Designing a minibinder for TraR

A lone phenylalanine sits among charged side chains at one end of the binding site on TraR, a conjugal transfer protein from Nitrospirota. From there the mostly helical site runs past glutamates and a histidine to a stretch rich in leucine and methionine. All structures and binding effects described here are computed predictions, not measurements.

Target sequence: MKKTERKKLAEKIAFEIDEVKRHITLMEEAAKLLSPECSSGRSSRKEMIRAKSTSEGELRSAKVRINKLERALKKIDAPDFGICFICEQAIPVARLMEMPETTRCIKCEDE

Starting binder, 85 residues: QSIEALEKEIEALAAELAEVAKGPNGPAREILRSLRERLEKFIEENRARYEKEGDPTQRRFYRPIRKLAQTLLTIVDAILADESQ

The binder meets the target with its first and third helices. Each design makes one or more substitutions in the parent sequence, meaning the best so far, and replaces it only if predicted to bind better.

1. Q: Is the I3Y design predicted to be the better binder here? A: No, it is predicted to be worse. In the binder's first helix, Ile3 rests against target Glu19. Tyrosine keeps that contact and adds a hydrogen bond, while binder Thr57 loses touch with target Glu16. The bulky ring may disturb the fit by more than the bond repays, and Ile3 stays.

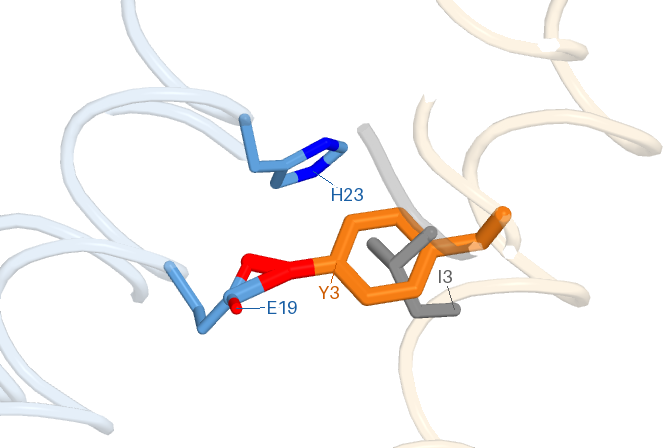
I3Y beside target Glu19 and His23, with the old side chain gray, the new one orange and target residues blue. These views use one predicted model apiece and draw its polar contacts as dashes; the text goes by what most predictions agree on, which may be fewer bonds.

2. Q: I need a binder at least as good as the parent sequence. Does L17R+D82H+Q85L clear that bar? A: No, it is predicted to fall far short. In the parent, binder Leu17 touches target Leu34, binder Asp82 hydrogen-bonds to target Ser43 and Ser44, and the binder's terminal Gln85 has no steady partner. The new design cannot be placed reliably on the target, so its contacts are unknown and no single substitution can be blamed.

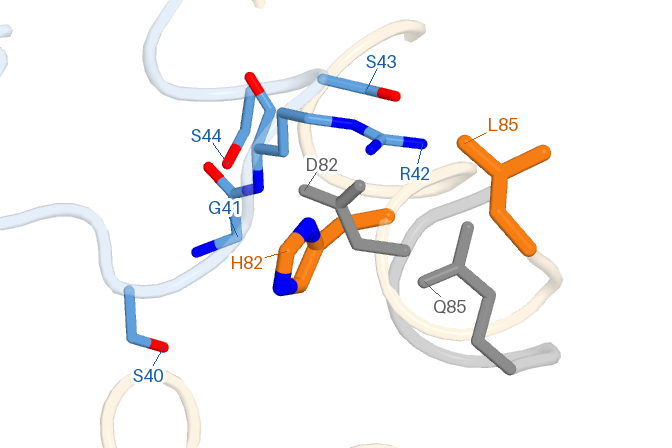
D82H and Q85L, laid onto the parent's pose, with target residues Ser40 through Ser44.

3. Q: How does E7T stack up against the parent sequence on predicted binding? A: Ahead of it. Glu7, in the binder's first helix, forms a salt bridge with target Arg22 and touches Leu26, but lies near the target's negatively charged Glu19. Threonine hydrogen-bonds to Glu19 and rests against Arg22, so trading repulsion for a bond plausibly explains the gain. The pose also shifts, bringing binder Glu4 onto target Phe15 and moving binder Leu17 from target Leu34 to Leu33. E7T is carried forward.

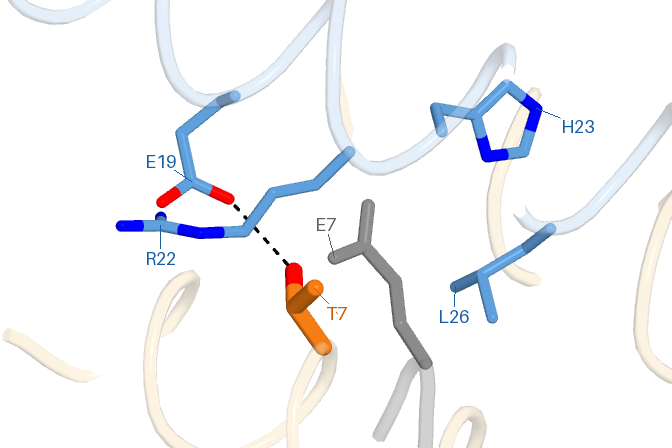
E7T with target Glu19, Arg22, His23 and Leu26.

4. Q: What is the expected affinity change for Q58K? A: A decrease. Gln58, in the binder's third helix, lies against target Phe15, whereas lysine finds no lasting contact. Binder Ile3 also parts from target Glu19. A neutral side chain probably covers the aromatic ring better than a charged one that prefers water, and Gln58 stays.

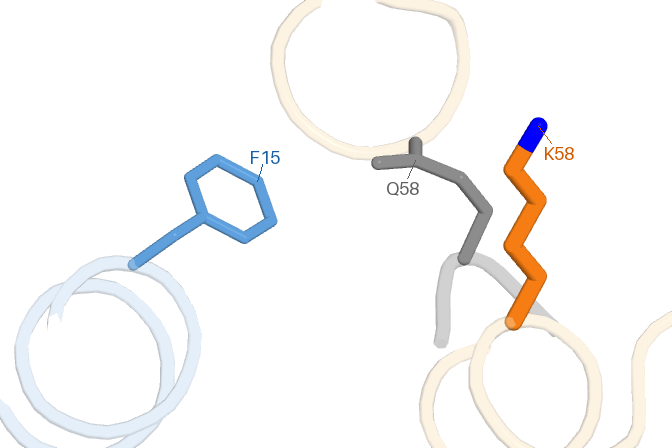
Q58K with target Phe15.

5. Q: Does predicted binding rise after A14L? A: Yes, it rises. Ala14, in the binder's first helix, makes no steady contact. Leucine reaches target Leu26, Glu29 and Ala30, and binder Ala18 comes to rest on target Leu33. The longer side chain likely buries a largely nonpolar patch that alanine leaves open. A14L joins E7T in the parent sequence.

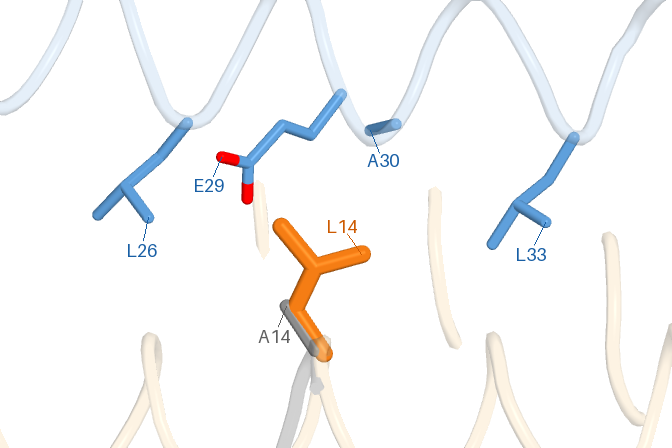
A14L with target Leu26, Glu29, Ala30 and Leu33.

6. Q: Is R60K predicted to bind better than the parent sequence? A: No, it is predicted to be comparable. Arg60, in the binder's third helix, forms a salt bridge with target Glu16 while sitting near the like charge of target Arg65. Lysine does both and also touches target Glu98. Either positive side chain seems to serve, and the parent keeps arginine.

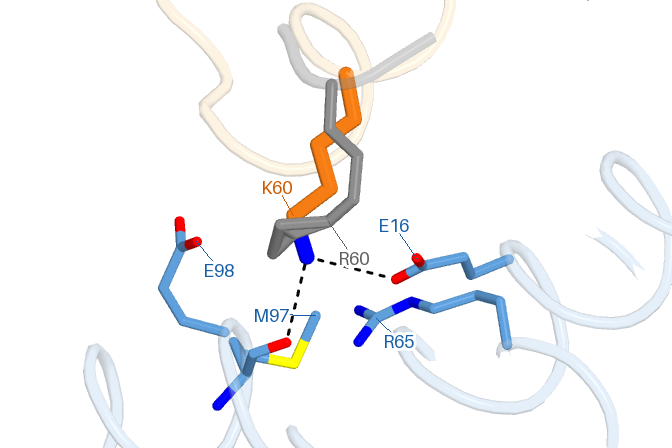
R60K with target Glu16, Arg65, Met97 and Glu98.

7. Q: Is L14P+P64A+I65D predicted to at least match the parent sequence? A: No, it falls short. Proline gives up binder Leu14's contacts with target Leu26, Glu29 and Ala30. In the binder's third helix, Ala64 keeps the backbone hydrogen bond to target His23, which Asp65 only grazes, as isoleucine does. Replacing a well-seated leucine with a helix breaker is the likeliest cause, though the substitutions are not tested separately.

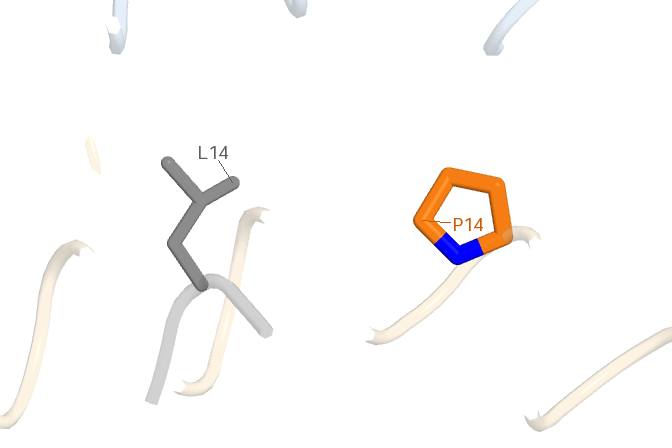
L14P, with the old binder laid onto the new pose.

8. Q: Where does L68V stand against the parent sequence on predicted binding? A: Behind it. Leu68, midway along the binder's third helix, presses against target His23 and Leu26. Valine only skims target Leu26 and Met27, and seems too short for the space. Gains elsewhere, including a salt bridge from binder Glu11 to target Arg22, do not compensate.

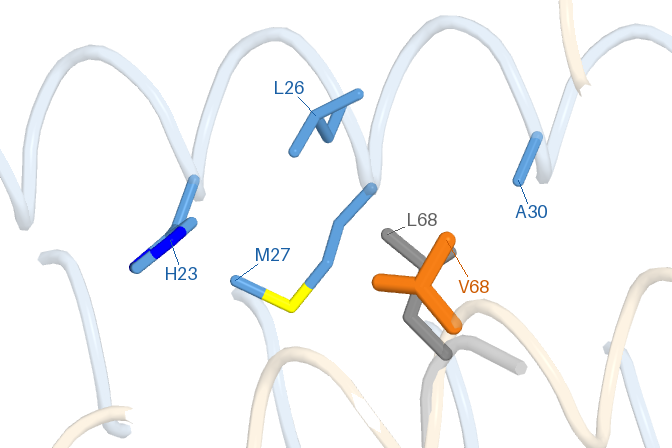
L68V with target His23, Leu26, Met27 and Ala30.

9. Q: What affinity change is expected for P64M+L68M+I79V? A: None to speak of. Binder Met64 touches target Val20 and His23 but lacks proline's backbone hydrogen bond to the histidine. Binder Met68 keeps target Leu26 and exchanges His23 for Met27, while binder position 79 has no steady partner either way. Methionine may supply the reach that valine lacks at 68, but offsetting effects are possible. The parent is unchanged.

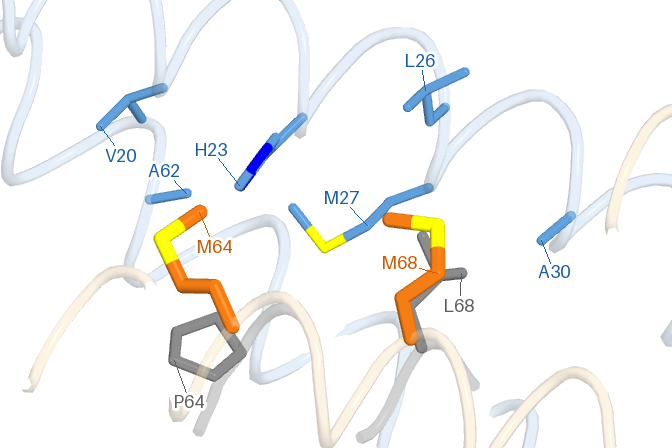
P64M and L68M with target Val20, His23, Leu26 and Met27.

10. Q: Does modelled binding rise after L72I+A78G+Q85W? A: No, it stays flat. Binder positions 72 and 85 give up faint contacts with target Ala30 and Ser43, respectively. Binder Gly78 only brushes target Met48, on which alanine rests, while binder Leu68 gains target Met27. The losses appear minor or balanced, and none of the substitutions is kept.

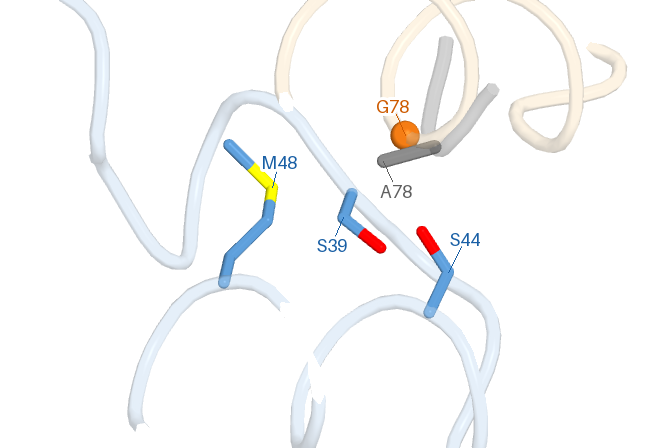
A78G with target Ser39, Ser44 and Met48.

11. Q: Is I3V predicted to make the better binder? A: No, the two are predicted to be comparable. Binder Ile3 now only grazes target Glu19, and valine settles against it. Together with the tyrosine result, this suggests that the position accepts a modest aliphatic side chain more readily than a large ring. Ile3 remains.

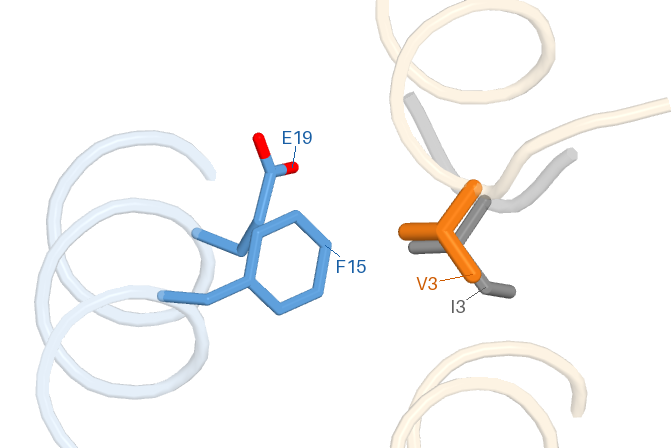
I3V with target Phe15 and Glu19.

12. Q: If the parent sequence sets the bar, is Q85E predicted to clear it? A: Yes, it matches the parent, without replacing it. The binder's last residue, Gln85, has a glancing contact with target Ser43, and glutamate has no steady one. This end of the chain probably contributes little.

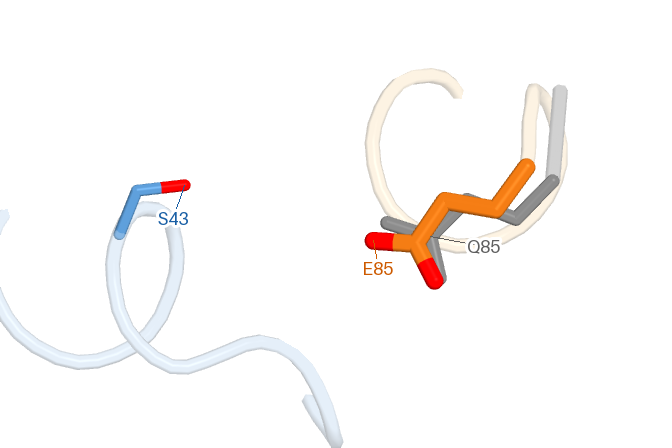
Q85E with target Ser43.

13. Q: How does E11L+D55E+L68F compare with the parent sequence on computed binding? A: Roughly level. Binder Leu11 keeps target Leu26 and adds Glu29, while binder Glu55, in a loop, loses a faint contact with target Lys12. Binder Phe68 leaves target His23 and spreads over Leu26, Met27 and Ala30. The pose shifts and binder Leu14 slips off target Leu26, so the new packing may simply displace the old. The parent stands.

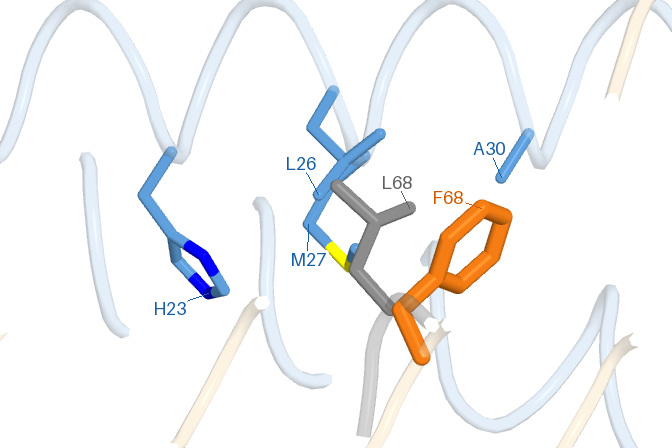
L68F with target His23, Leu26, Met27 and Ala30.

14. Q: What is the expected affinity change for A21E? A: Essentially none. At this position in the binder's first helix, alanine and glutamate alike only skim target Leu33 and Cys38. A salt bridge appears between binder Glu11 and target Arg22 without evident benefit. The position seems peripheral, and alanine stays.

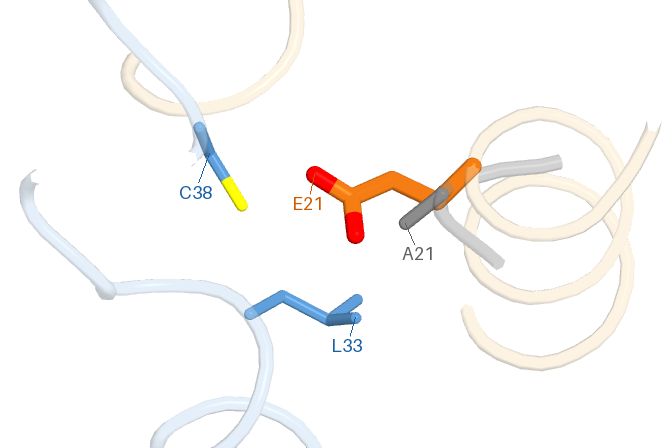
A21E with target Leu33 and Cys38.

15. Q: Is binding predicted to rise after A81V? A: No, it holds steady. Near the end of the binder's third helix, Ala81 lightly brushes target Ser43 and Ser44, and valine brushes only Ser44. The added nonpolar bulk apparently finds little to bury at this polar edge, and it is not kept.

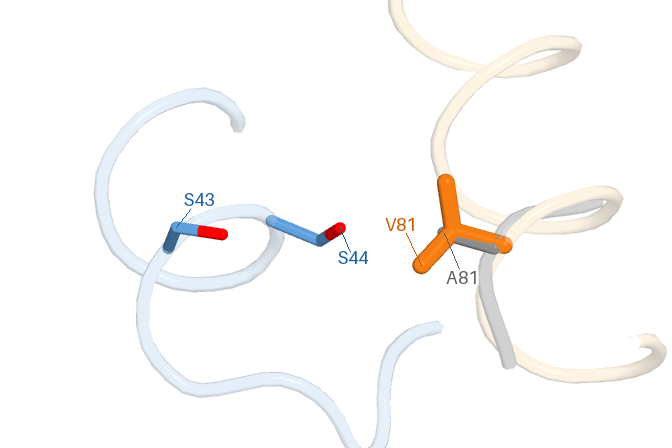
A81V with target Ser43 and Ser44.

16. Q: Is R60L+T74R+D82T predicted to be the better binder? A: No, it is predicted to be far worse. Binder Leu60 touches target Met97 but forfeits the salt bridge to target Glu16. Binder Arg74 abandons threonine's contacts with target Glu47 and Ala51 and approaches the like charge of target Arg50. Binder Thr82 hydrogen-bonds to target Ser44 instead of Gly41 and Ser43. Lost attraction and new repulsion are plausible causes, though neither is isolated.

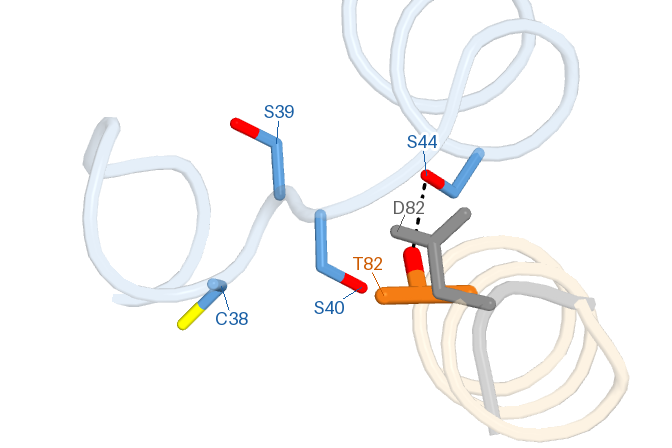
D82T, with the old binder laid onto the new pose, beside target Cys38, Ser39, Ser40 and Ser44.

17. Q: I need a design no weaker than the parent sequence. Is E4M+A78T+A81K predicted to qualify? A: Yes, it matches the parent. Binder Met4 keeps target Phe15 without glutamate's repulsion from target Glu19, binder Thr78 adds target Ser44 to Met48, and binder Lys81 forms a salt bridge with target Glu47. Binder Asp82 loses its hydrogen bond to the backbone of target Gly41. These mostly favorable-looking changes do not explain the tie, and the parent stays.

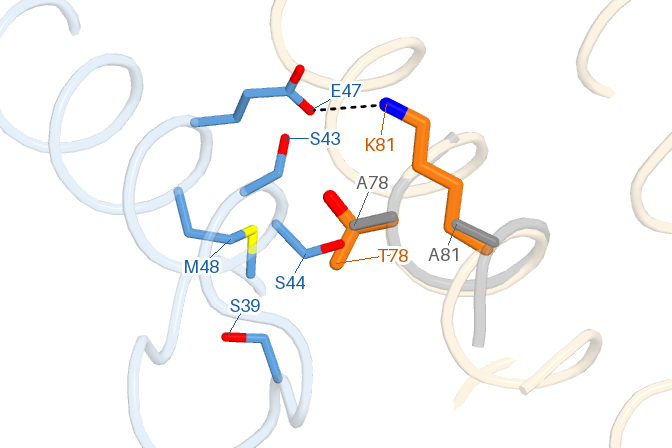
A78T and A81K with target Ser44, Glu47 and Met48.

18. Q: How does T57S+F61L+D82K stack up against the parent sequence on predicted binding? A: Ahead of it. Binder Ser57 lets go of target Phe15. Binder Leu61 keeps phenylalanine's contacts with target Glu16 and Glu19, loses Val20 and gains Phe15 and His23. Binder Lys82 gives up aspartate's hydrogen bonds and only grazes target Glu37, Cys38 and Ser40. Binder Ile3 and Gln58 also close onto target Phe15, and binder Thr7 hydrogen-bonds to target His23. A snugger fit around these rings may explain the gain, but no substitution can take sole credit. All three are carried forward.

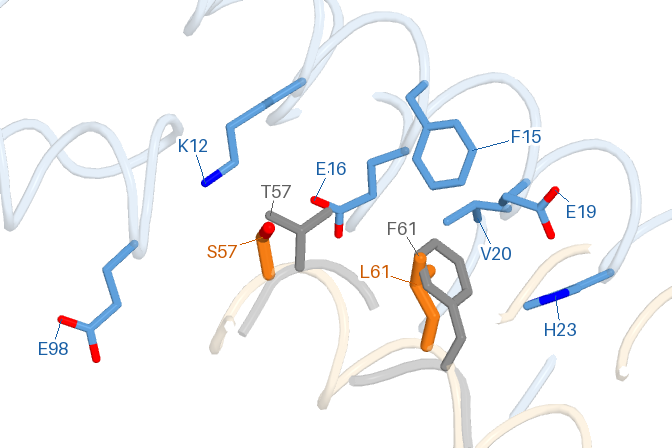
T57S and F61L with target Phe15, Glu16, Glu19, Val20 and His23.

The best design overall is E7T+A14L+T57S+F61L+D82K. It is predicted to bind far better than the starting binder, and its interface is modelled with confidence.

Final sequence: QSIEALTKEIEALLAELAEVAKGPNGPAREILRSLRERLEKFIEENRARYEKEGDPSQRRLYRPIRKLAQTLLTIVDAILAKESQ

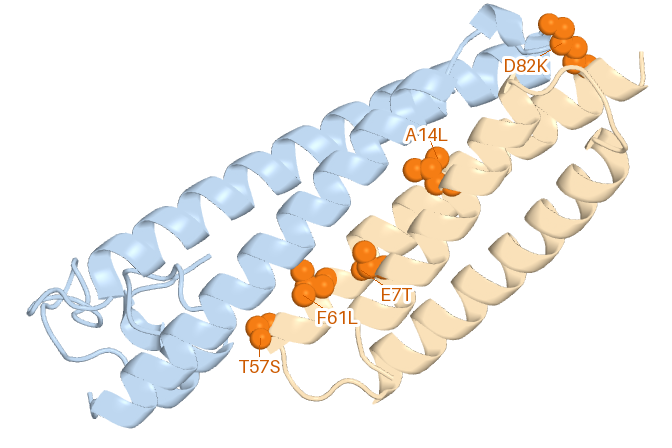
The whole final complex, with the target pale blue, the binder pale orange and side chains that differ from the start as orange spheres.

What does this target want from a binder? Around target Phe15, the predictions favor close, mostly uncharged cover: isoleucine or valine at binder position 3, glutamine at 58 and, on the evidence of a combined change, leucine at 61. Facing target Glu19 and His23, they favor a small, neutral hydrogen-bonding residue at binder position 7. Opposite target Glu16, either arginine or lysine suits binder position 60.

Over target Leu26 and Ala30, the predictions favor nonpolar side chains with enough reach, namely leucine at binder positions 14 and 68. Methionine and phenylalanine at 68 are tolerated in combined designs. Farther along, binder Leu17, Thr71 and Ile75 cover target Leu33 and Leu34, and binder Thr74 and Ala78 meet target Met48. The hydrogen bonds of binder Asp82 appear dispensable, since the best design lacks them.

The predictions disfavor tyrosine at binder position 3, glutamate at 7, lysine at 58 and valine at 68. Proline at 14, arginine at 17 or 74, and loss of the positive charge at 60 also call for caution, although each appears only alongside other substitutions.